A lone tryptophan sits on a helix of our target, a DM2 domain-containing protein from flowering plants, among a mix of hydrophobic and basic side chains. Against this surface we set a nanobody.

Here is the target: MLPQRVKRAITENPKKLANLIDLANLPSTLREFVGQSQISRLGCFMRVWSYIKANNLQDPNNKNVVICDDKLRSILLGKPRVELAELPALIKLHFPKERK

And here is the starting binder: QVQLQESGGGLVQAGGSLRLSCTTSGFDPDDYMLSWFRQAPGEEREFVGAIVWVGGYADYADSVKGRFTISRDNAKNTFYLQMNSLKTEDTAVYYCAATSRDDPVSVDSYDYWGQGTQVTVSS

This is the structural model for those sequences.
Amino acid sequence: MLPQRVKRAITENPKKLANLIDLANLPSTLREFVGQSQISRLGCFMRVWSYIKANNLQDPNNKNVVICDDKLRSILLGKPRVELAELPALIKLHFPKERK
Amino acid sequence: QVQLQESGGGLVQAGGSLRLSCTTSGFDPDDYMLSWFRQAPGEEREFVGAIVWVGGYADYADSVKGRFTISRDNAKNTFYLQMNSLKTEDTAVYYCAATSRDDPVSVDSYDYWGQGTQVTVSS
């Protein structure tokens, strides 16, 4: 099912939908984390980053490292720690392979 | 005070290249997704691409993928839109924008906007 904002874009301007970033249906674990059935890859990364900030999950001695709580481990291959640079690739695993 | 300022617009022939800059101040870019939008006459502003600052992850509208690239320079608080293989359809006013929300494509999600820079692609 399409998110409300995408449905409104289709109704108001069909050309605008053709320029939207790809939306993907989420697997159950990521869907539970995000609270939505669809989100863009950029939006998902922002949501994960917002969670990290709100819960103070960065290593205080190394801001480039995230110390994963149980929720993050459930969507990041069970890893107890990840680097910020790894996050895009780990999140991408939940999405369909990009078209060439 | 939050400020976004575009520069680098101009006239370029189809097939050419142009690099836009957006200088930011007044906020911590680590908290934001920074985006480029464009608006042709008589059209709504449309999403071009965005970068999540903290991870450097960028993505783009289908109409520009493979031709446009977003990058950032932390030392200068500046991010860029490199436009290659320009087409006349790319003619528009280009805006940079910033949001702390998670919807990259909706104009309504963006709290801060630049004033715009004109890009004109001639055939």

The structures are computed, so every effect on binding is a prediction, not a measurement. Numbering runs sequentially along each chain, without an antibody scheme. Each step mutates the incumbent, our best binder so far.

## Step 1: S100->N

We begin in CDR3, where S100 grazes target M46 and S50. Predicted affinity after S100->N is about unchanged, and we keep the serine. The asparagine only brushes M46, suggesting a peripheral position.

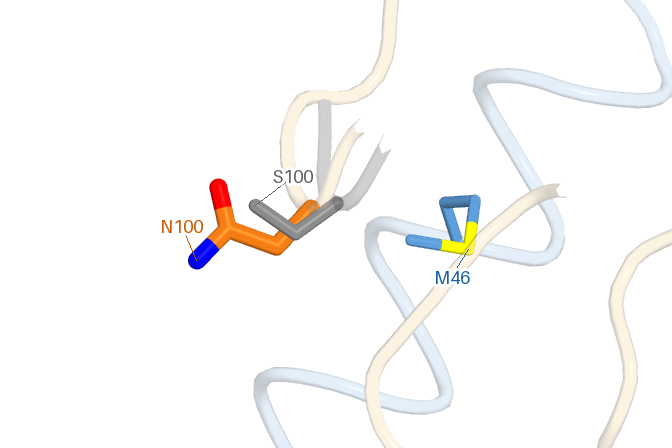
S100->N near target M46, with the old side chain gray, the new one orange and target residues blue. These views use one predicted model apiece and draw its polar contacts as dashes; a bond that most other predictions lack is treated as absent in the text.

## Step 2: G55->E/S106->T

G55 in CDR2 skims target F45, while S106 in CDR3 has no steady partner. After G55->E/S106->T, modelled affinity is lower, so we keep neither. The glutamate rests against target F45 and P88, and the threonine against K16. A charge on that nonpolar patch may be costly, though either mutation could be responsible.

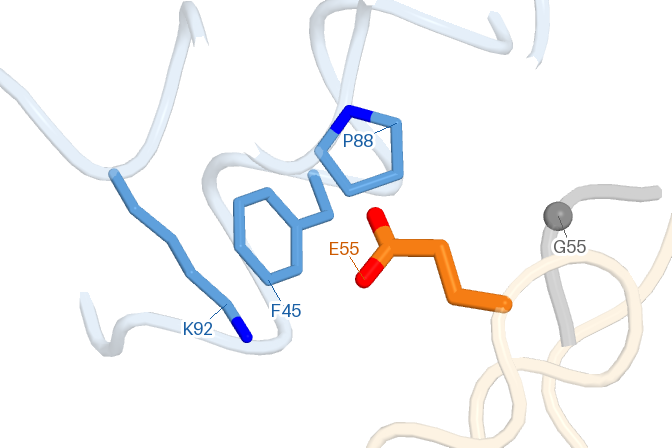
G55->E with target F45, P88 and K92.

## Step 3: P104->F

P104 in CDR3 leans on target L42. Introducing P104->F lowers the expected affinity, and the proline stays. The variant has no reliable placement on the target; perhaps the aromatic ring is too bulky here.

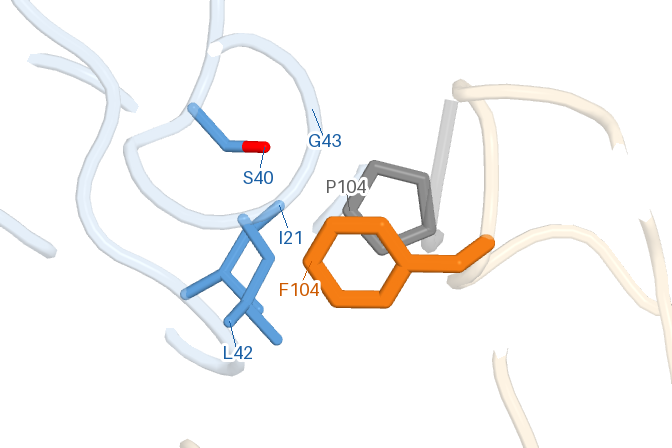
P104->F with target I21, S40, L42 and G43.

## Step 4: R101->F/D102->K

In CDR3, R101 grazes target M46, while D102 lies against target G43 and forms a salt bridge with R47. R101->F/D102->K is predicted to weaken binding greatly, and we discard it. The bound arrangement is uncertain, but lysine would plausibly turn attraction to R47 into repulsion.

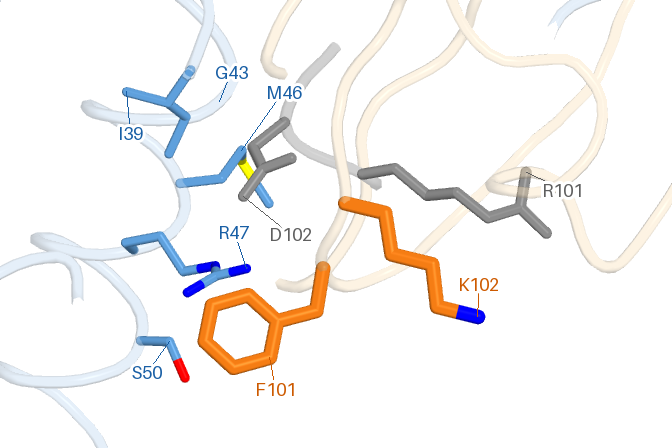
R101->F/D102->K with target G43, M46 and R47.

## Step 5: D59->W/S106->V

D59 in CDR2 sits against target I21 and L42; S106 has no lasting contact. For mutant D59->W/S106->V, computed binding is sharply diminished, and the incumbent stays. No dependable pose emerges, so crowding by the tryptophan is only a guess.

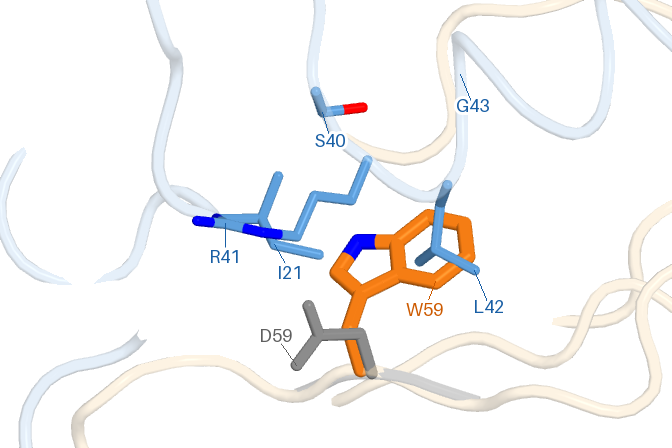
D59->W, overlaid on the incumbent's pose, with target I21, R41 and L42.

## Step 6: V52->Y/D102->L

V52 in CDR2 nestles against target F45 and M46, and D102 pairs with target R47. Predicted affinity after V52->Y/D102->L stands far below that of the incumbent. We cannot trust the new geometry, but tyrosine may overfill the valine's space, and leucine cannot form a salt bridge.

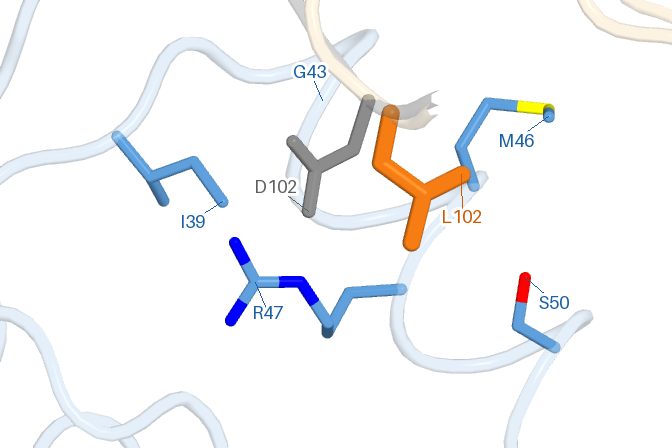
D102->L, overlaid on the incumbent's pose, with target G43, M46 and R47.

## Step 7: M33->F/Y57->E

M33 in CDR1 touches target L42 and M46, while Y57 in CDR2 spans target R41, L42, F45 and P88. Modelled affinity after M33->F/Y57->E is greatly reduced, so we drop both. The placement is unresolved. Trading a broad ring for a charge probably sacrifices packing, and the rigid phenylalanine may also fit poorly.

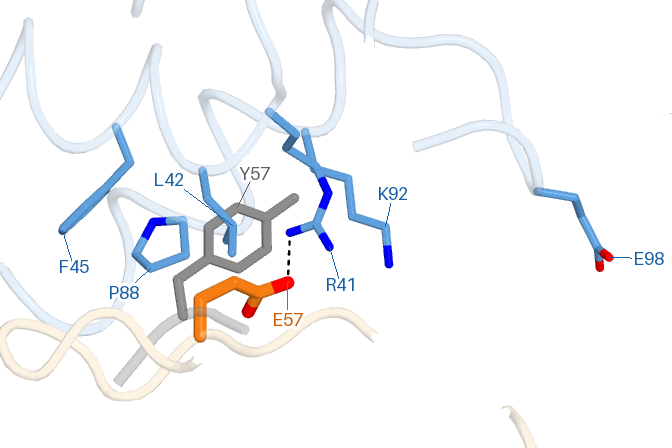
Y57->E with target R41, L42, F45 and P88.

## Step 8: D103->Y

D103 in CDR3 makes no consistent contact with the target. After D103->Y, expected affinity is lower, and we keep the aspartate. The variant has no convincing pose, and the contacts do not explain the loss.

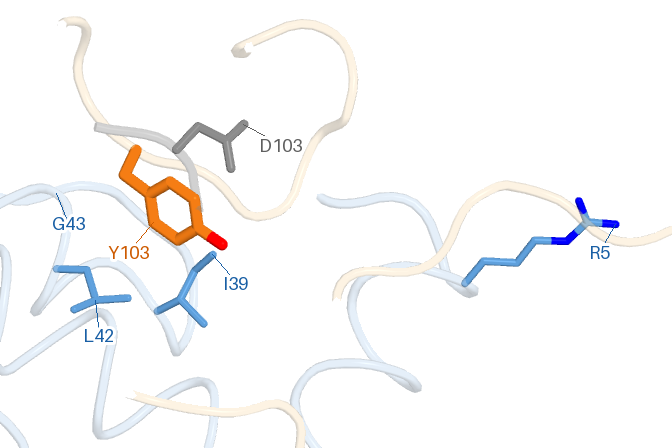
D103->Y with target R5, I39, L42 and G43.

## Step 9: V52->I/Y57->N

V52 and Y57 both meet target F45, with M46 and L42 among their other partners. Introducing V52->I/Y57->N lowers predicted affinity steeply, so the starting design remains the incumbent. The new contacts are unclear. Isoleucine is a modest change, which makes the lost aromatic ring the likelier cause, though nothing isolates it.

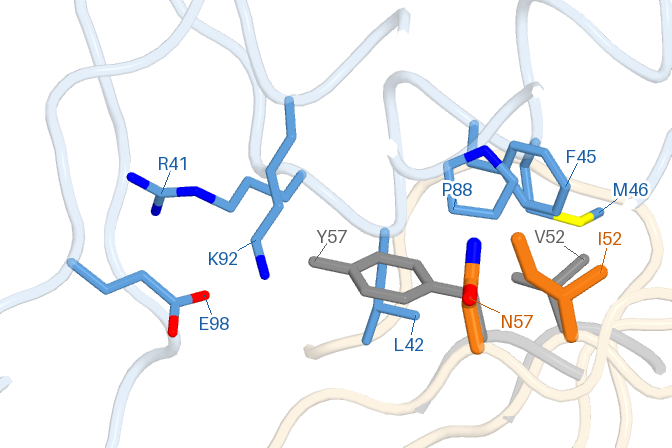
V52->I/Y57->N, overlaid on the incumbent's pose, with target L42, F45, M46 and P88.

## Step 10: G55->V

G55, with no side chain, only skims target F45. G55->V greatly strengthens modelled binding and gives us a new incumbent. The valine settles against target L87 and P88, probably burying nonpolar surface without the charge that glutamate brings.

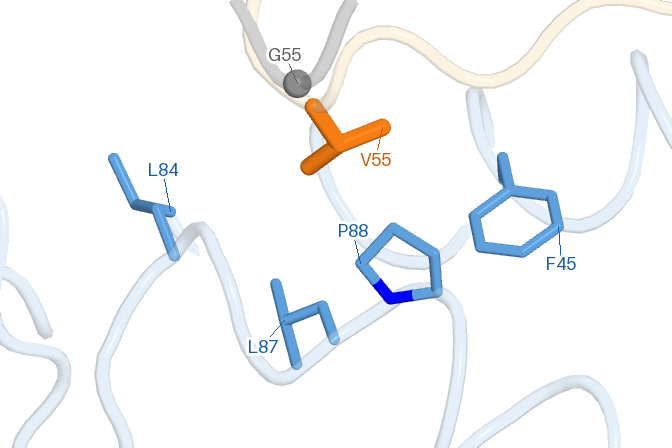
G55->V with target F45, L84, L87 and P88.

## Step 11: Y32->L/P104->L

Y32 in CDR1 brushes target M46, and P104 now rests on target S40 and L42. For mutant Y32->L/P104->L, predicted binding is severely diminished, and we keep neither. Binder L32 still brushes M46, L104 retains only L42, and binder V54 gains target F45. Such small changes hardly explain so large a loss.

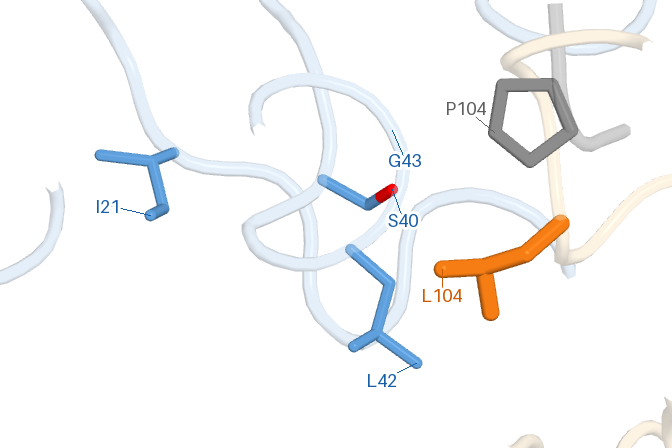
P104->L with target I21, S40, L42 and G43.

## Step 12: D31->A/Y32->S

In CDR1, D31 forms a salt bridge with target K53, while Y32 grazes target M46. Computed affinity after D31->A/Y32->S stands below that of the incumbent. Alanine makes only glancing contact with target M46, W49 and K53, and serine with M46. The missing salt bridge is a plausible cause, although losing the tyrosine may matter too.

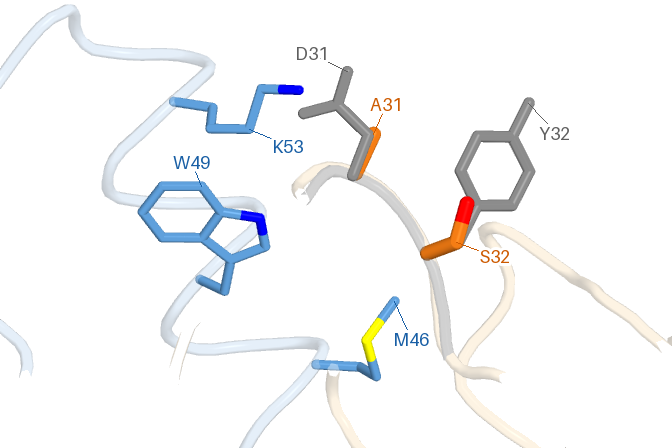
D31->A/Y32->S with target M46, W49 and K53.

## Step 13: V55->F/P104->V

V55 lies against target L87 and P88, and P104 against target S40 and L42. Predicted affinity after V55->F/P104->V is improved, and we carry both forward. The binder shifts, and F55 reaches target F45 and W49 as well as L87 and P88, while V104 just grazes target L17. Broader hydrophobic packing is an appealing explanation, but we cannot credit either mutation alone.

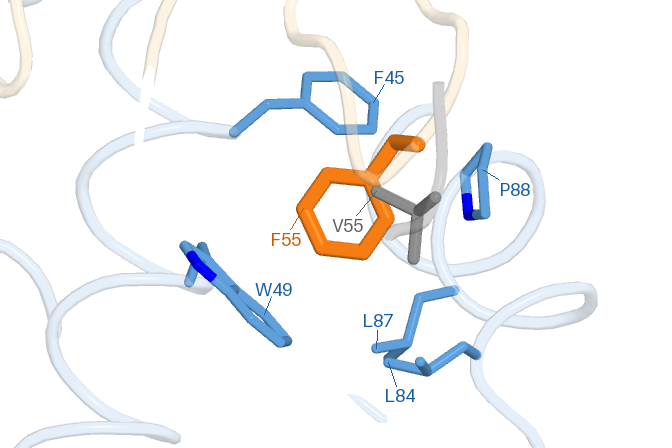
V55->F with target F45, W49, L87 and P88.

## Step 14: Y57->M

Y57 now covers target R41, L42, F45 and K92. After Y57->M, modelled affinity is much lower, so the tyrosine stays. Methionine touches F45, P88 and K92, the pose moves, and binder A50 loses target L42. This single mutation suggests that a flexible hydrophobic chain cannot replace the ring's hold on R41 and L42.

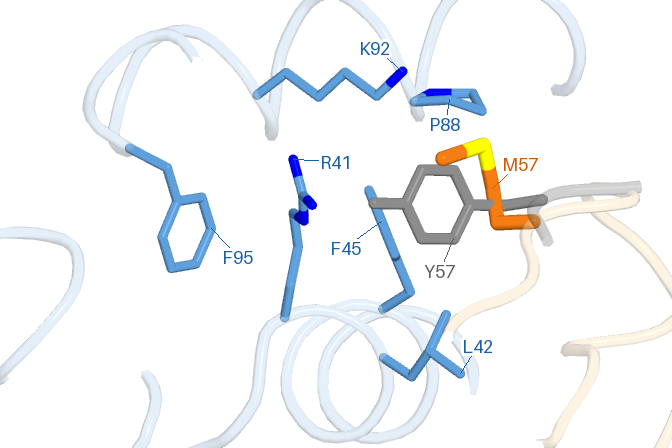
Y57->M with target R41, L42, F45, P88 and K92.

## Step 15: D30->N/D108->G

D30 in CDR1 makes a backbone hydrogen bond to target W49; D108 in CDR3 has no regular partner. Introducing D30->N/D108->G keeps expected affinity about the same, and the incumbent stays. Although the pose shifts, N30 preserves the bond and G108 remains unengaged, so neither charge seems essential.

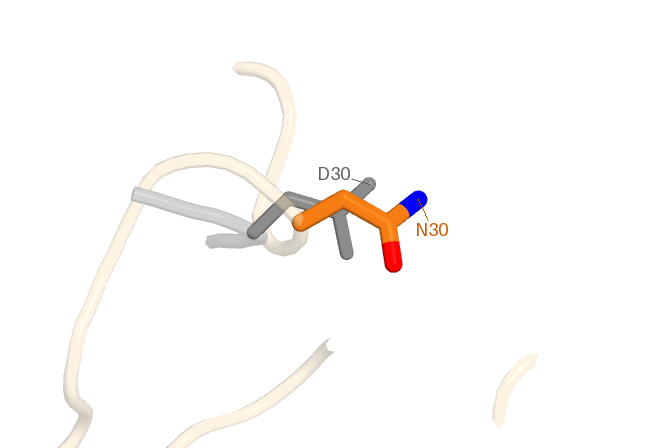
D30->N, with no target residue near enough to draw.

## Step 16: D102->Y/S106->N

D102 lies against target M46 and R47, holding R47 by a salt bridge and a backbone hydrogen bond, while S106 now touches target K16. D102->Y/S106->N weakens predicted binding, and we keep neither. Tyrosine retains the packing and hydrogen-bonds to target S50, but both polar links to R47 vanish. Binder N106 loses K16, and binder A50 loses target L42. The new bond probably cannot repay these losses.

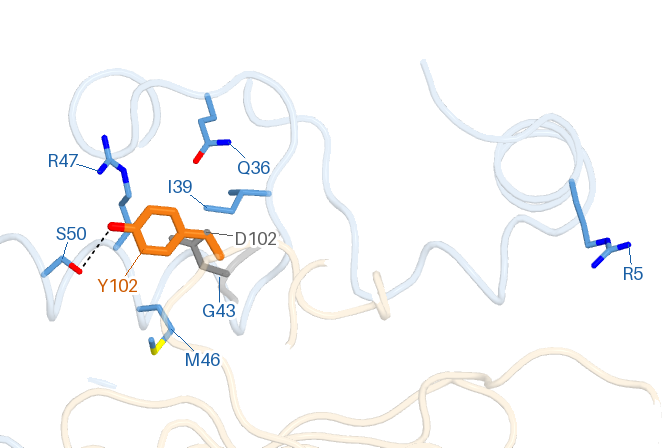
D102->Y with target M46, R47 and S50.

## What the target wants

The best design comes from step 13. It differs from the start by G55->F/P104->V and is predicted to bind far better.

Its sequence is: QVQLQESGGGLVQAGGSLRLSCTTSGFDPDDYMLSWFRQAPGEEREFVGAIVWVFGYADYADSVKGRFTISRDNAKNTFYLQMNSLKTEDTAVYYCAATSRDDVVSVDSYDYWGQGTQVTVSS

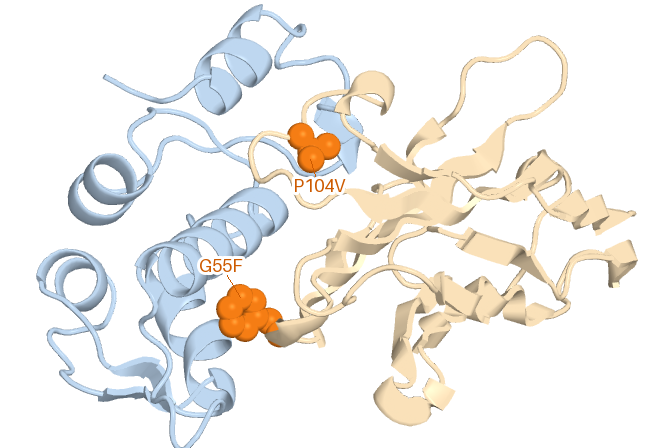
The final complex, with the target pale blue, the binder pale orange and the side chains from G55->F/P104->V as orange spheres.

The predictions favor a hydrophobic CDR2 over the target's L42, F45, W49, L87 and P88. That means a nonpolar side chain at binder position 55, where valine helps alone and phenylalanine features in the best design, and tyrosine at 57. Binder M33, V52 and V54 complete this packing, though none is tested alone.

Around that core, they favor aspartates at binder positions 31 and 102, facing target K53 and R47, with the caution that this evidence comes from paired mutations. At 104, compact proline or valine appears acceptable.

They argue against a negative charge at 55, losing the ring at 57, giving up either salt bridge, or placing bulky side chains at 103 and 104, and more tentatively at 52 and 59.